# Substitutions in a nanobody designed against a lipoate–protein ligase

The nanobody covered a surface of strands, loops and a short helical stretch on a lipoate–protein ligase from unclassified Candidatus Micrarchaeota. This surface combined aromatic side chains, charged residues and exposed backbone. All structures and binding effects described here were computed, and none was measured.

Target sequence: MRDGRNIYKAQKLIKVKVKYDDRIREIEINGDFFLHPEESIADLERMLVGVETNKEKIRQKVKEFLSSGVEAFGFDAETMSEAIIGAIKVD

Starting nanobody: QVQLVESGGGLVQAGGSLRLSCAASGFTFSDYVIAWFRRAPGKEREFVAAIYLDDGITFYTDSVKGRFTISRDHAKNTVSLQMNSLRPEDTAVYYCAARESGPNTRGRFKYWGQGTRVTVSA

Residues are numbered sequentially along each chain, without an antibody numbering scheme. In the starting design, the first baseline, binder framework residues F37 and F47 lay against target F34 and H36. The CDR2 loop met target Q11, K12, D32 and F73, while CDR3 followed target residues I29 to F34 and reached L13, K15, I41 and E45.

## 1. Positions 52 and 109

Y to R at position 52 with F to D at position 109 gave a large predicted loss. Binder Y52 had touched target K12 and hydrogen-bonded to the D32 backbone, while binder F109 had rested on target F34. The variant could not be placed reliably, and either exchange of a ring for a charge may have been responsible.

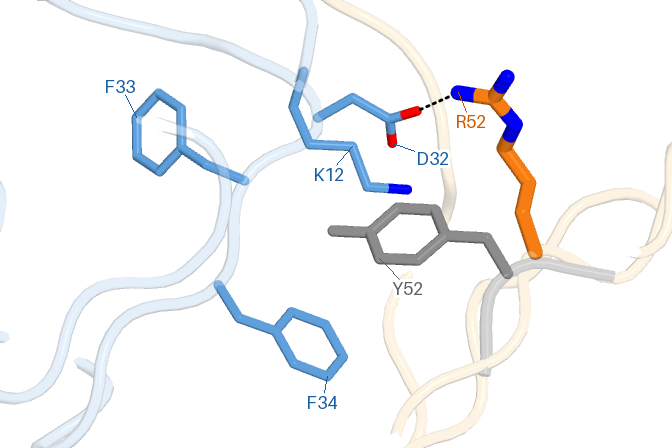
Y to R at position 52, with the old side chain gray, the new one orange and target K12, D32, F33 and F34 blue. Each close-up shows one of several predicted models, with close polar atoms joined by dashes; some don't hold up in repeat predictions, and the text doesn't count them.

## 2. Position 108

R to Y at position 108 left predicted binding essentially unchanged. The arginine had only grazed target E38, whereas the tyrosine lay against E38 and E39. The added contact brought no evident benefit, and the baseline was retained.

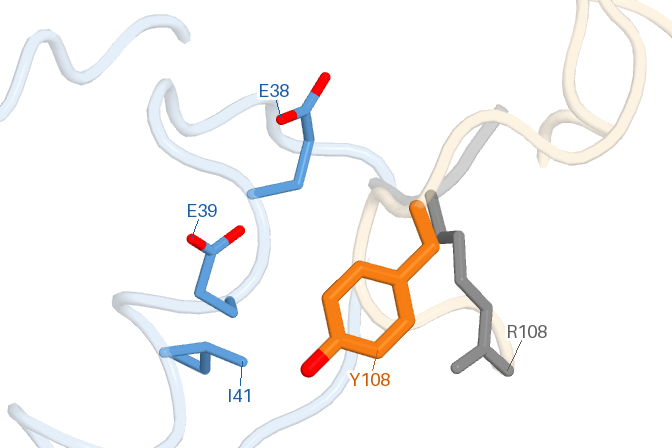
R to Y at position 108, beside target E38, E39 and I41.

## 3. Positions 55 and 99

With D to G at position 55 and R to T at position 99, predicted affinity decreased sharply. Binder D55 and R99 had formed salt bridges with target K12 and D32, respectively, and the arginine had also hydrogen-bonded to the target backbone. Neither replacement carries a charge, although no dependable model emerged to show the consequences.

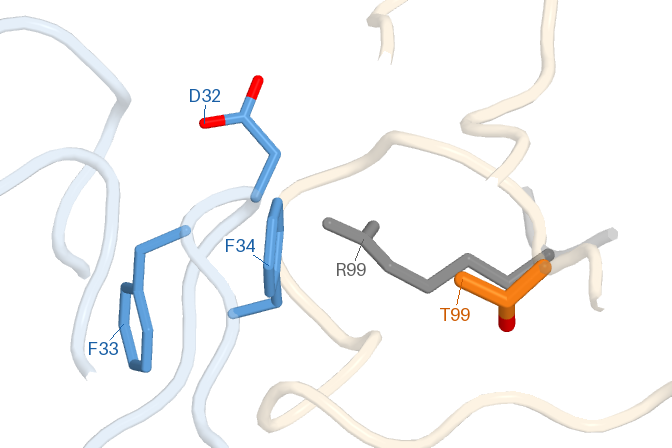
R to T at position 99, near target D32, F33 and F34.

## 4. Positions 99 and 101

R to S at position 99 with S to Y at position 101 ranked far worse. The binding geometry was uncertain. Serine was probably too short to replace the arginine's bonds to target D32 and F33, and tyrosine may have crowded a position that had only brushed D32.

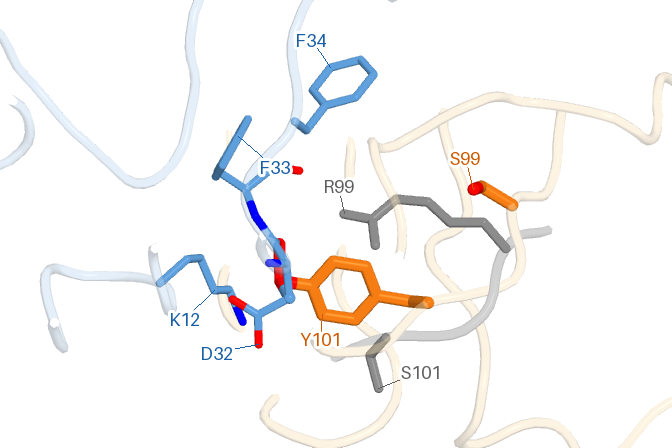
R to S at position 99 and S to Y at position 101, near target K12, D32, F33 and F34.

## 5. Positions 33 and 59

V to H at position 33 and F to Q at position 59 greatly reduced predicted binding. Binder V33 had scarcely reached target D32, while binder F59 had covered target Q11 and F73. Lost aromatic packing was a plausible cause, but the substitutions were not separated and the complex was not confidently modelled.

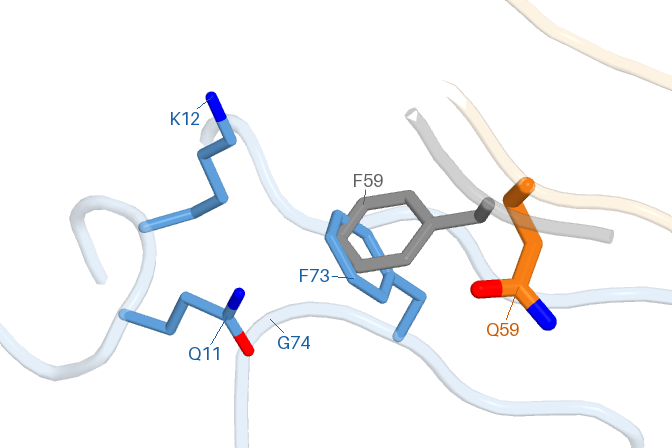
F to Q at position 59, beside target Q11, K12, F73 and G74.

## 6. Positions 59 and 101

Combining F to R at position 59 with S to Y at position 101 produced a large predicted loss. No reliable arrangement was found. Either a charge in place of the ring beside target F73 or extra bulk near target D32 could have disrupted the fit.

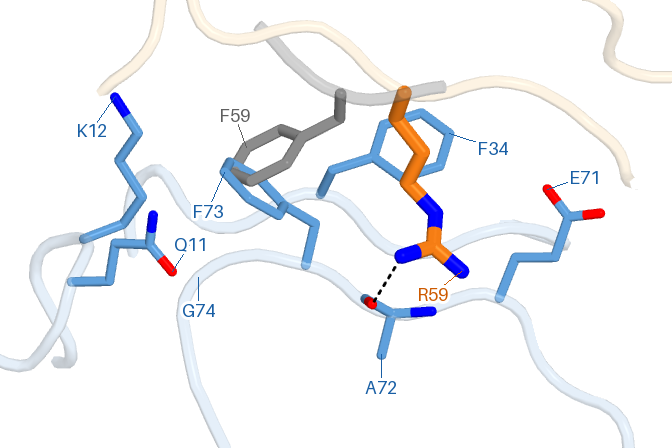
F to R at position 59, with target residues including Q11, F34 and F73.

## 7. Positions 57 and 104

I to S at position 57 with N to D at position 104 ranked better and became the baseline. Binder S57 hydrogen-bonded to target K12, which isoleucine had merely lain against, and touched F73. Binder D104 turned a hydrogen bond with target K15 into a salt bridge. Nearby, binder Y52 gained a bond to the target F34 backbone. Better polar partners for the lysines may explain the gain, though neither substitution could be credited alone.

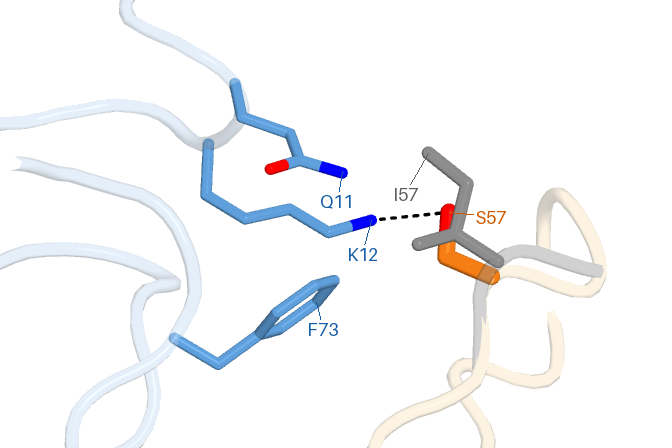
I to S at position 57, beside target Q11, K12 and F73.

## 8. Positions 59 and 105

After F to W at position 59 and T to Y at position 105, predicted affinity decreased. Tryptophan kept this baseline's contacts with target F34, A72 and F73 but lost E71. Tyrosine preserved the backbone pairing with target G31 but lacked the threonine's side-chain bond to it. Binder R99 and G102 also lost bonds to the target D32 backbone, suggesting a disturbed CDR3.

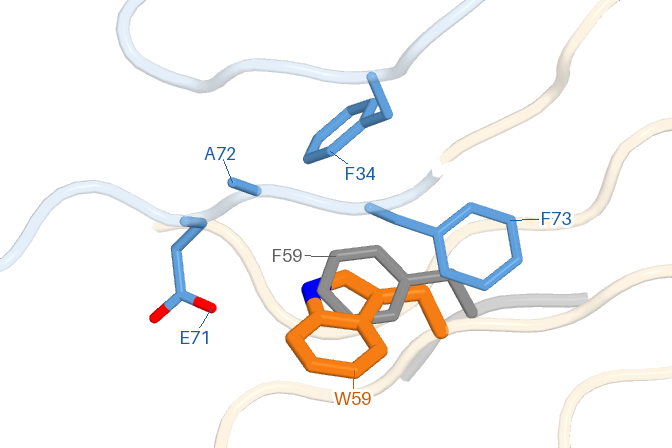
F to W at position 59, among target F34, E71, A72 and F73.

## 9. Positions 55 and 102

D to S at position 55 with G to Y at position 102 ranked far worse. Binder D55 had paired with target K12, and the backbone of binder G102 had bonded to target D32. The missing charge or a bulky ring in the loop could account for this, but the variant had no trustworthy placement.

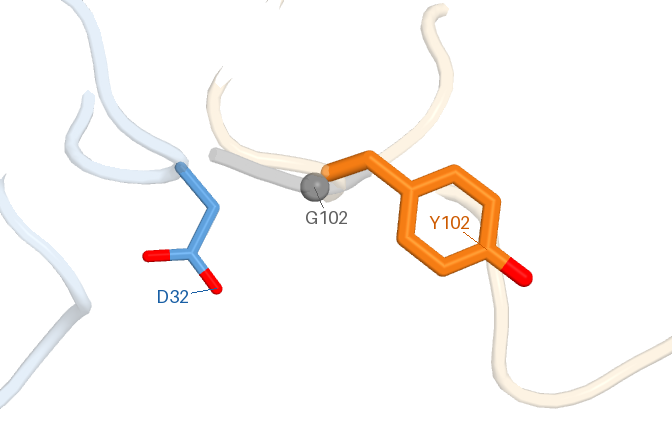
G to Y at position 102, next to target D32.

## 10. Positions 101 and 108

S to L at position 101 and R to Y at position 108 improved predicted binding, and both were carried forward. Leucine made fuller contact with target D32, and tyrosine reached target E39 as well as E38. Binder R99 lost its salt bridge and hydrogen bond with target D32 but bonded to the G31 backbone. Because the tyrosine alone had been neutral on the earlier baseline, the leucine or the combination probably mattered.

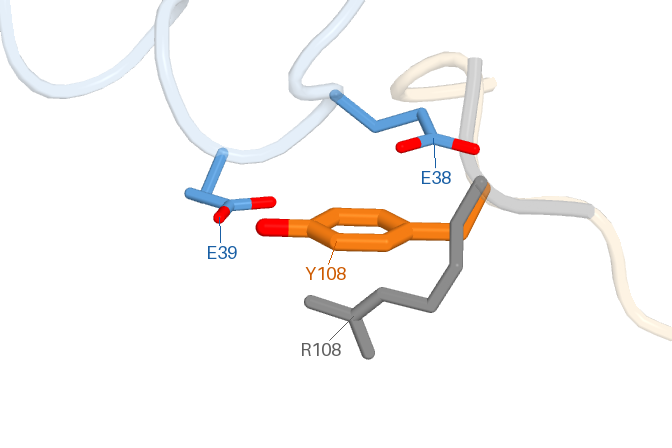
R to Y at position 108, beside target E38 and E39.

## 11. Position 59

F to W at position 59, this time alone, gave a predicted loss. Contact with target E71 again disappeared while F34, A72 and F73 remained covered. The larger ring apparently suited this patch less well than phenylalanine.

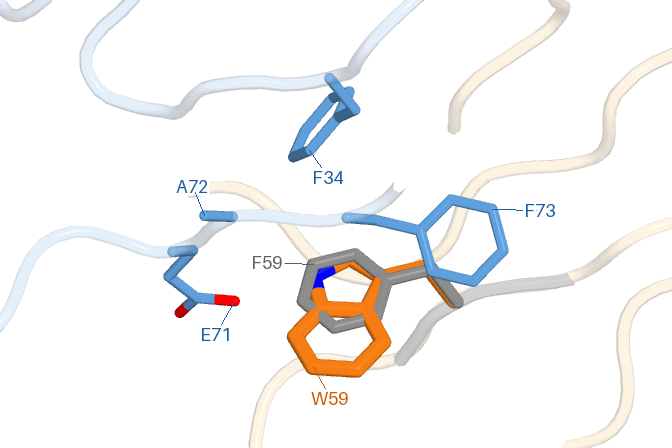
F to W at position 59, near target F34, E71, A72 and F73.

## 12. Position 52

Y to F at position 52 strongly decreased predicted affinity. The ring still touched target K12 and F73, but the hydrogen bonds to the D32 and F34 backbone were gone. A new salt bridge from binder D54 to target K12 did not compensate. Since only a hydroxyl was removed, its bonding to the target backbone appeared to be a major anchor.

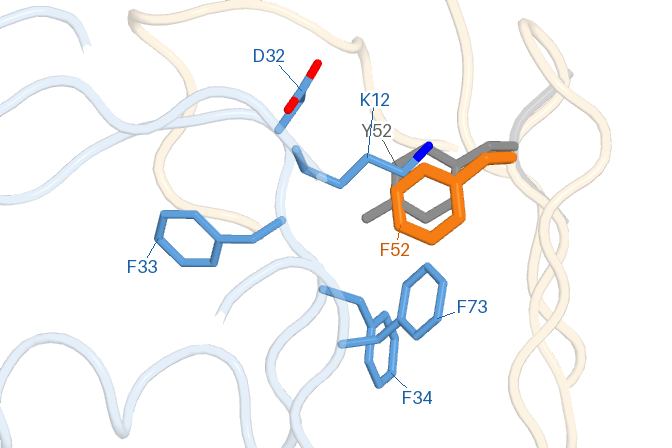
Y to F at position 52, with target K12, D32, F33, F34 and F73.

## 13. Position 99

R to K at position 99 gave a predicted gain and entered the baseline. Lysine kept the bond to the target G31 backbone, gave up the one to F33, and settled against D32 and F34. The backbones of binder R45 and F47 gained bonds to target H36 and E71, respectively, although binder Y52 lost its bond to target F34. The slimmer cation may have allowed the framework to seat better.

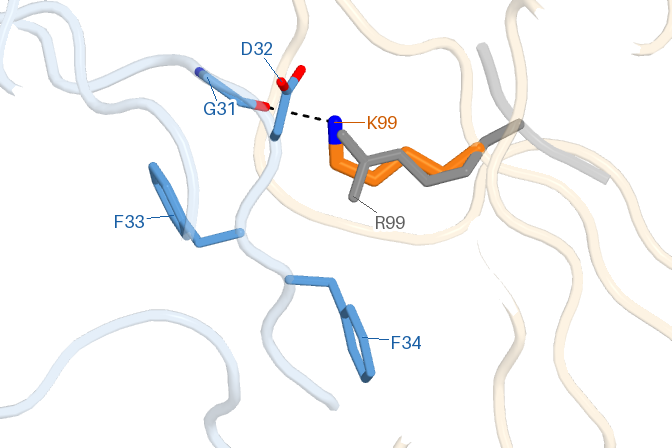
R to K at position 99, along target G31, D32, F33 and F34.

## 14. Position 53

L to S at position 53 ranked about level with the baseline and was not kept. Neither side chain made a persistent contact with the target.

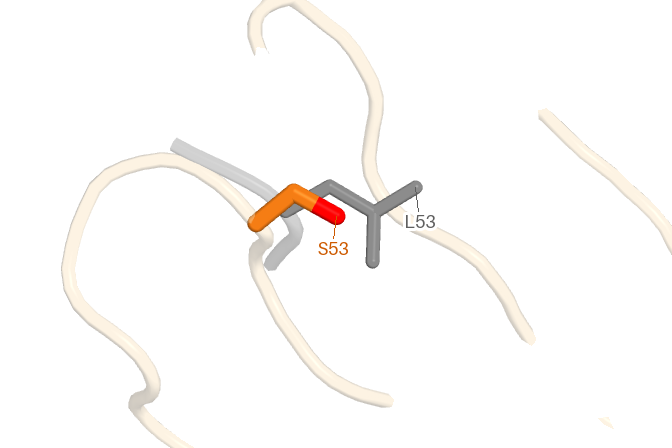
L to S at position 53, with no target residue near enough to draw.

## 15. Positions 101 and 106

With L to M at position 101 and R to W at position 106, predicted binding was greatly reduced. Methionine still contacted target D32. Tryptophan lay on target E38 and I41 but lost the arginine's salt bridge to E45 and hydrogen bonds to N30 and the I29 backbone. Backbone pairing between binder G107 and target L35 also vanished. These losses pointed to position 106, although it was not changed alone.

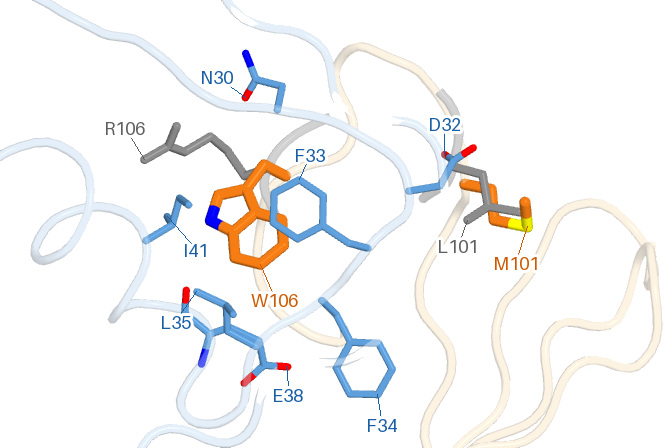
R to W at position 106 and L to M at position 101, with target residues including N30, D32, E38 and I41.

## 16. Position 28

T to I at position 28 had little effect on predicted affinity, so the baseline stood. This CDR1 position had no stable contact with the target before or after.

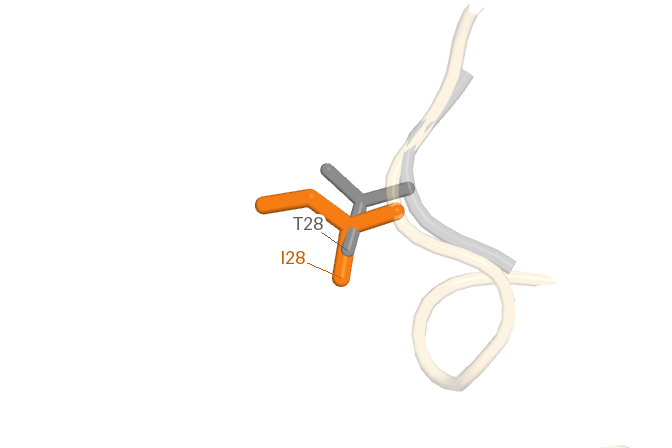
T to I at position 28, with no target residue within drawing range.

## 17. Positions 108 and 109

Y to F at position 108 with F to L at position 109 caused a large predicted loss. Residue 108 kept target E38 but lost I41, while residue 109 left target F34 for E38. The framework's backbone bonds to target H36 and E71 also disappeared. Poorer cover of F34 or of the helix may have contributed.

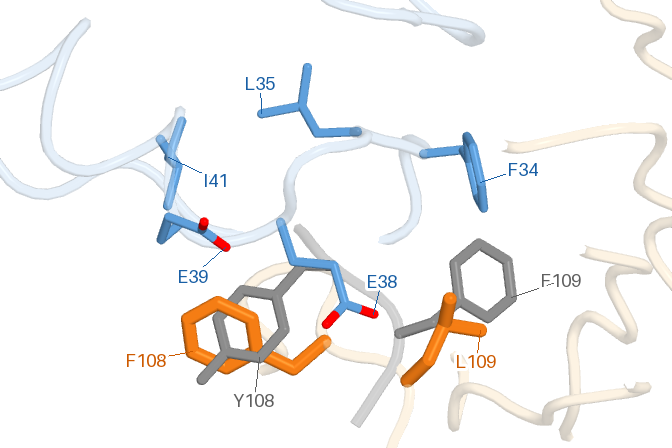
Y to F at position 108 and F to L at position 109, near target F34, L35, E38, E39 and I41.

## 18. Positions 57 and 104

S to T at position 57 with D to S at position 104 left predicted binding about the same, and neither was adopted. Threonine kept the hydrogen bond to target K12 and added packing, while serine replaced the salt bridge to target K15 with a hydrogen bond. Either that bridge was dispensable or the substitutions offset each other.

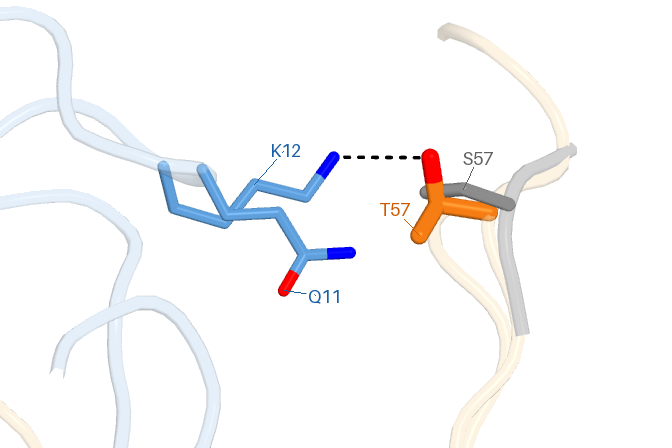
S to T at position 57, beside target Q11 and K12.

## Final design and preferences of the target

Variant 13 was the best design and ranked far better than the start, with a confidently predicted interface. It carried I to S at position 57, R to K at 99, S to L at 101, N to D at 104 and R to Y at 108.

Final nanobody: QVQLVESGGGLVQAGGSLRLSCAASGFTFSDYVIAWFRRAPGKEREFVAAIYLDDGSTFYTDSVKGRFTISRDHAKNTVSLQMNSLRPEDTAVYYCAAKELGPDTRGYFKYWGQGTRVTVSA

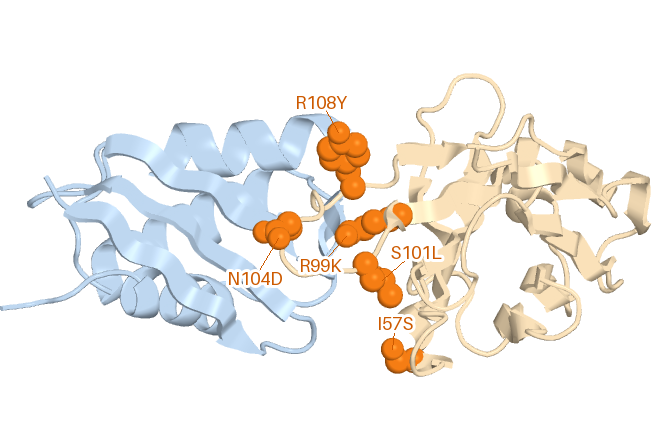
The final complex, with the target pale blue, the binder pale orange and side chains that differ from the start as orange spheres.

The predictions favored a binder that hydrogen-bonded to the target backbone from I29 to L35 while covering target F34 and F73. Single substitutions gave the clearest preferences: tyrosine with its hydroxyl at binder position 52, phenylalanine over tryptophan at 59, and lysine over arginine at 99.

Paired substitutions suggested small polar residues at binder positions 57 and 104, facing the target lysines, and leucine at 101 together with tyrosine at 108. Less directly, they supported keeping binder D55 and R106 for their salt bridges, G102 and T105 for backbone bonding, and F109 for aromatic packing. The predictions argued against removing these polar anchors, adding bulk at 102 or 105, and exchanging interface rings for charged or smaller side chains.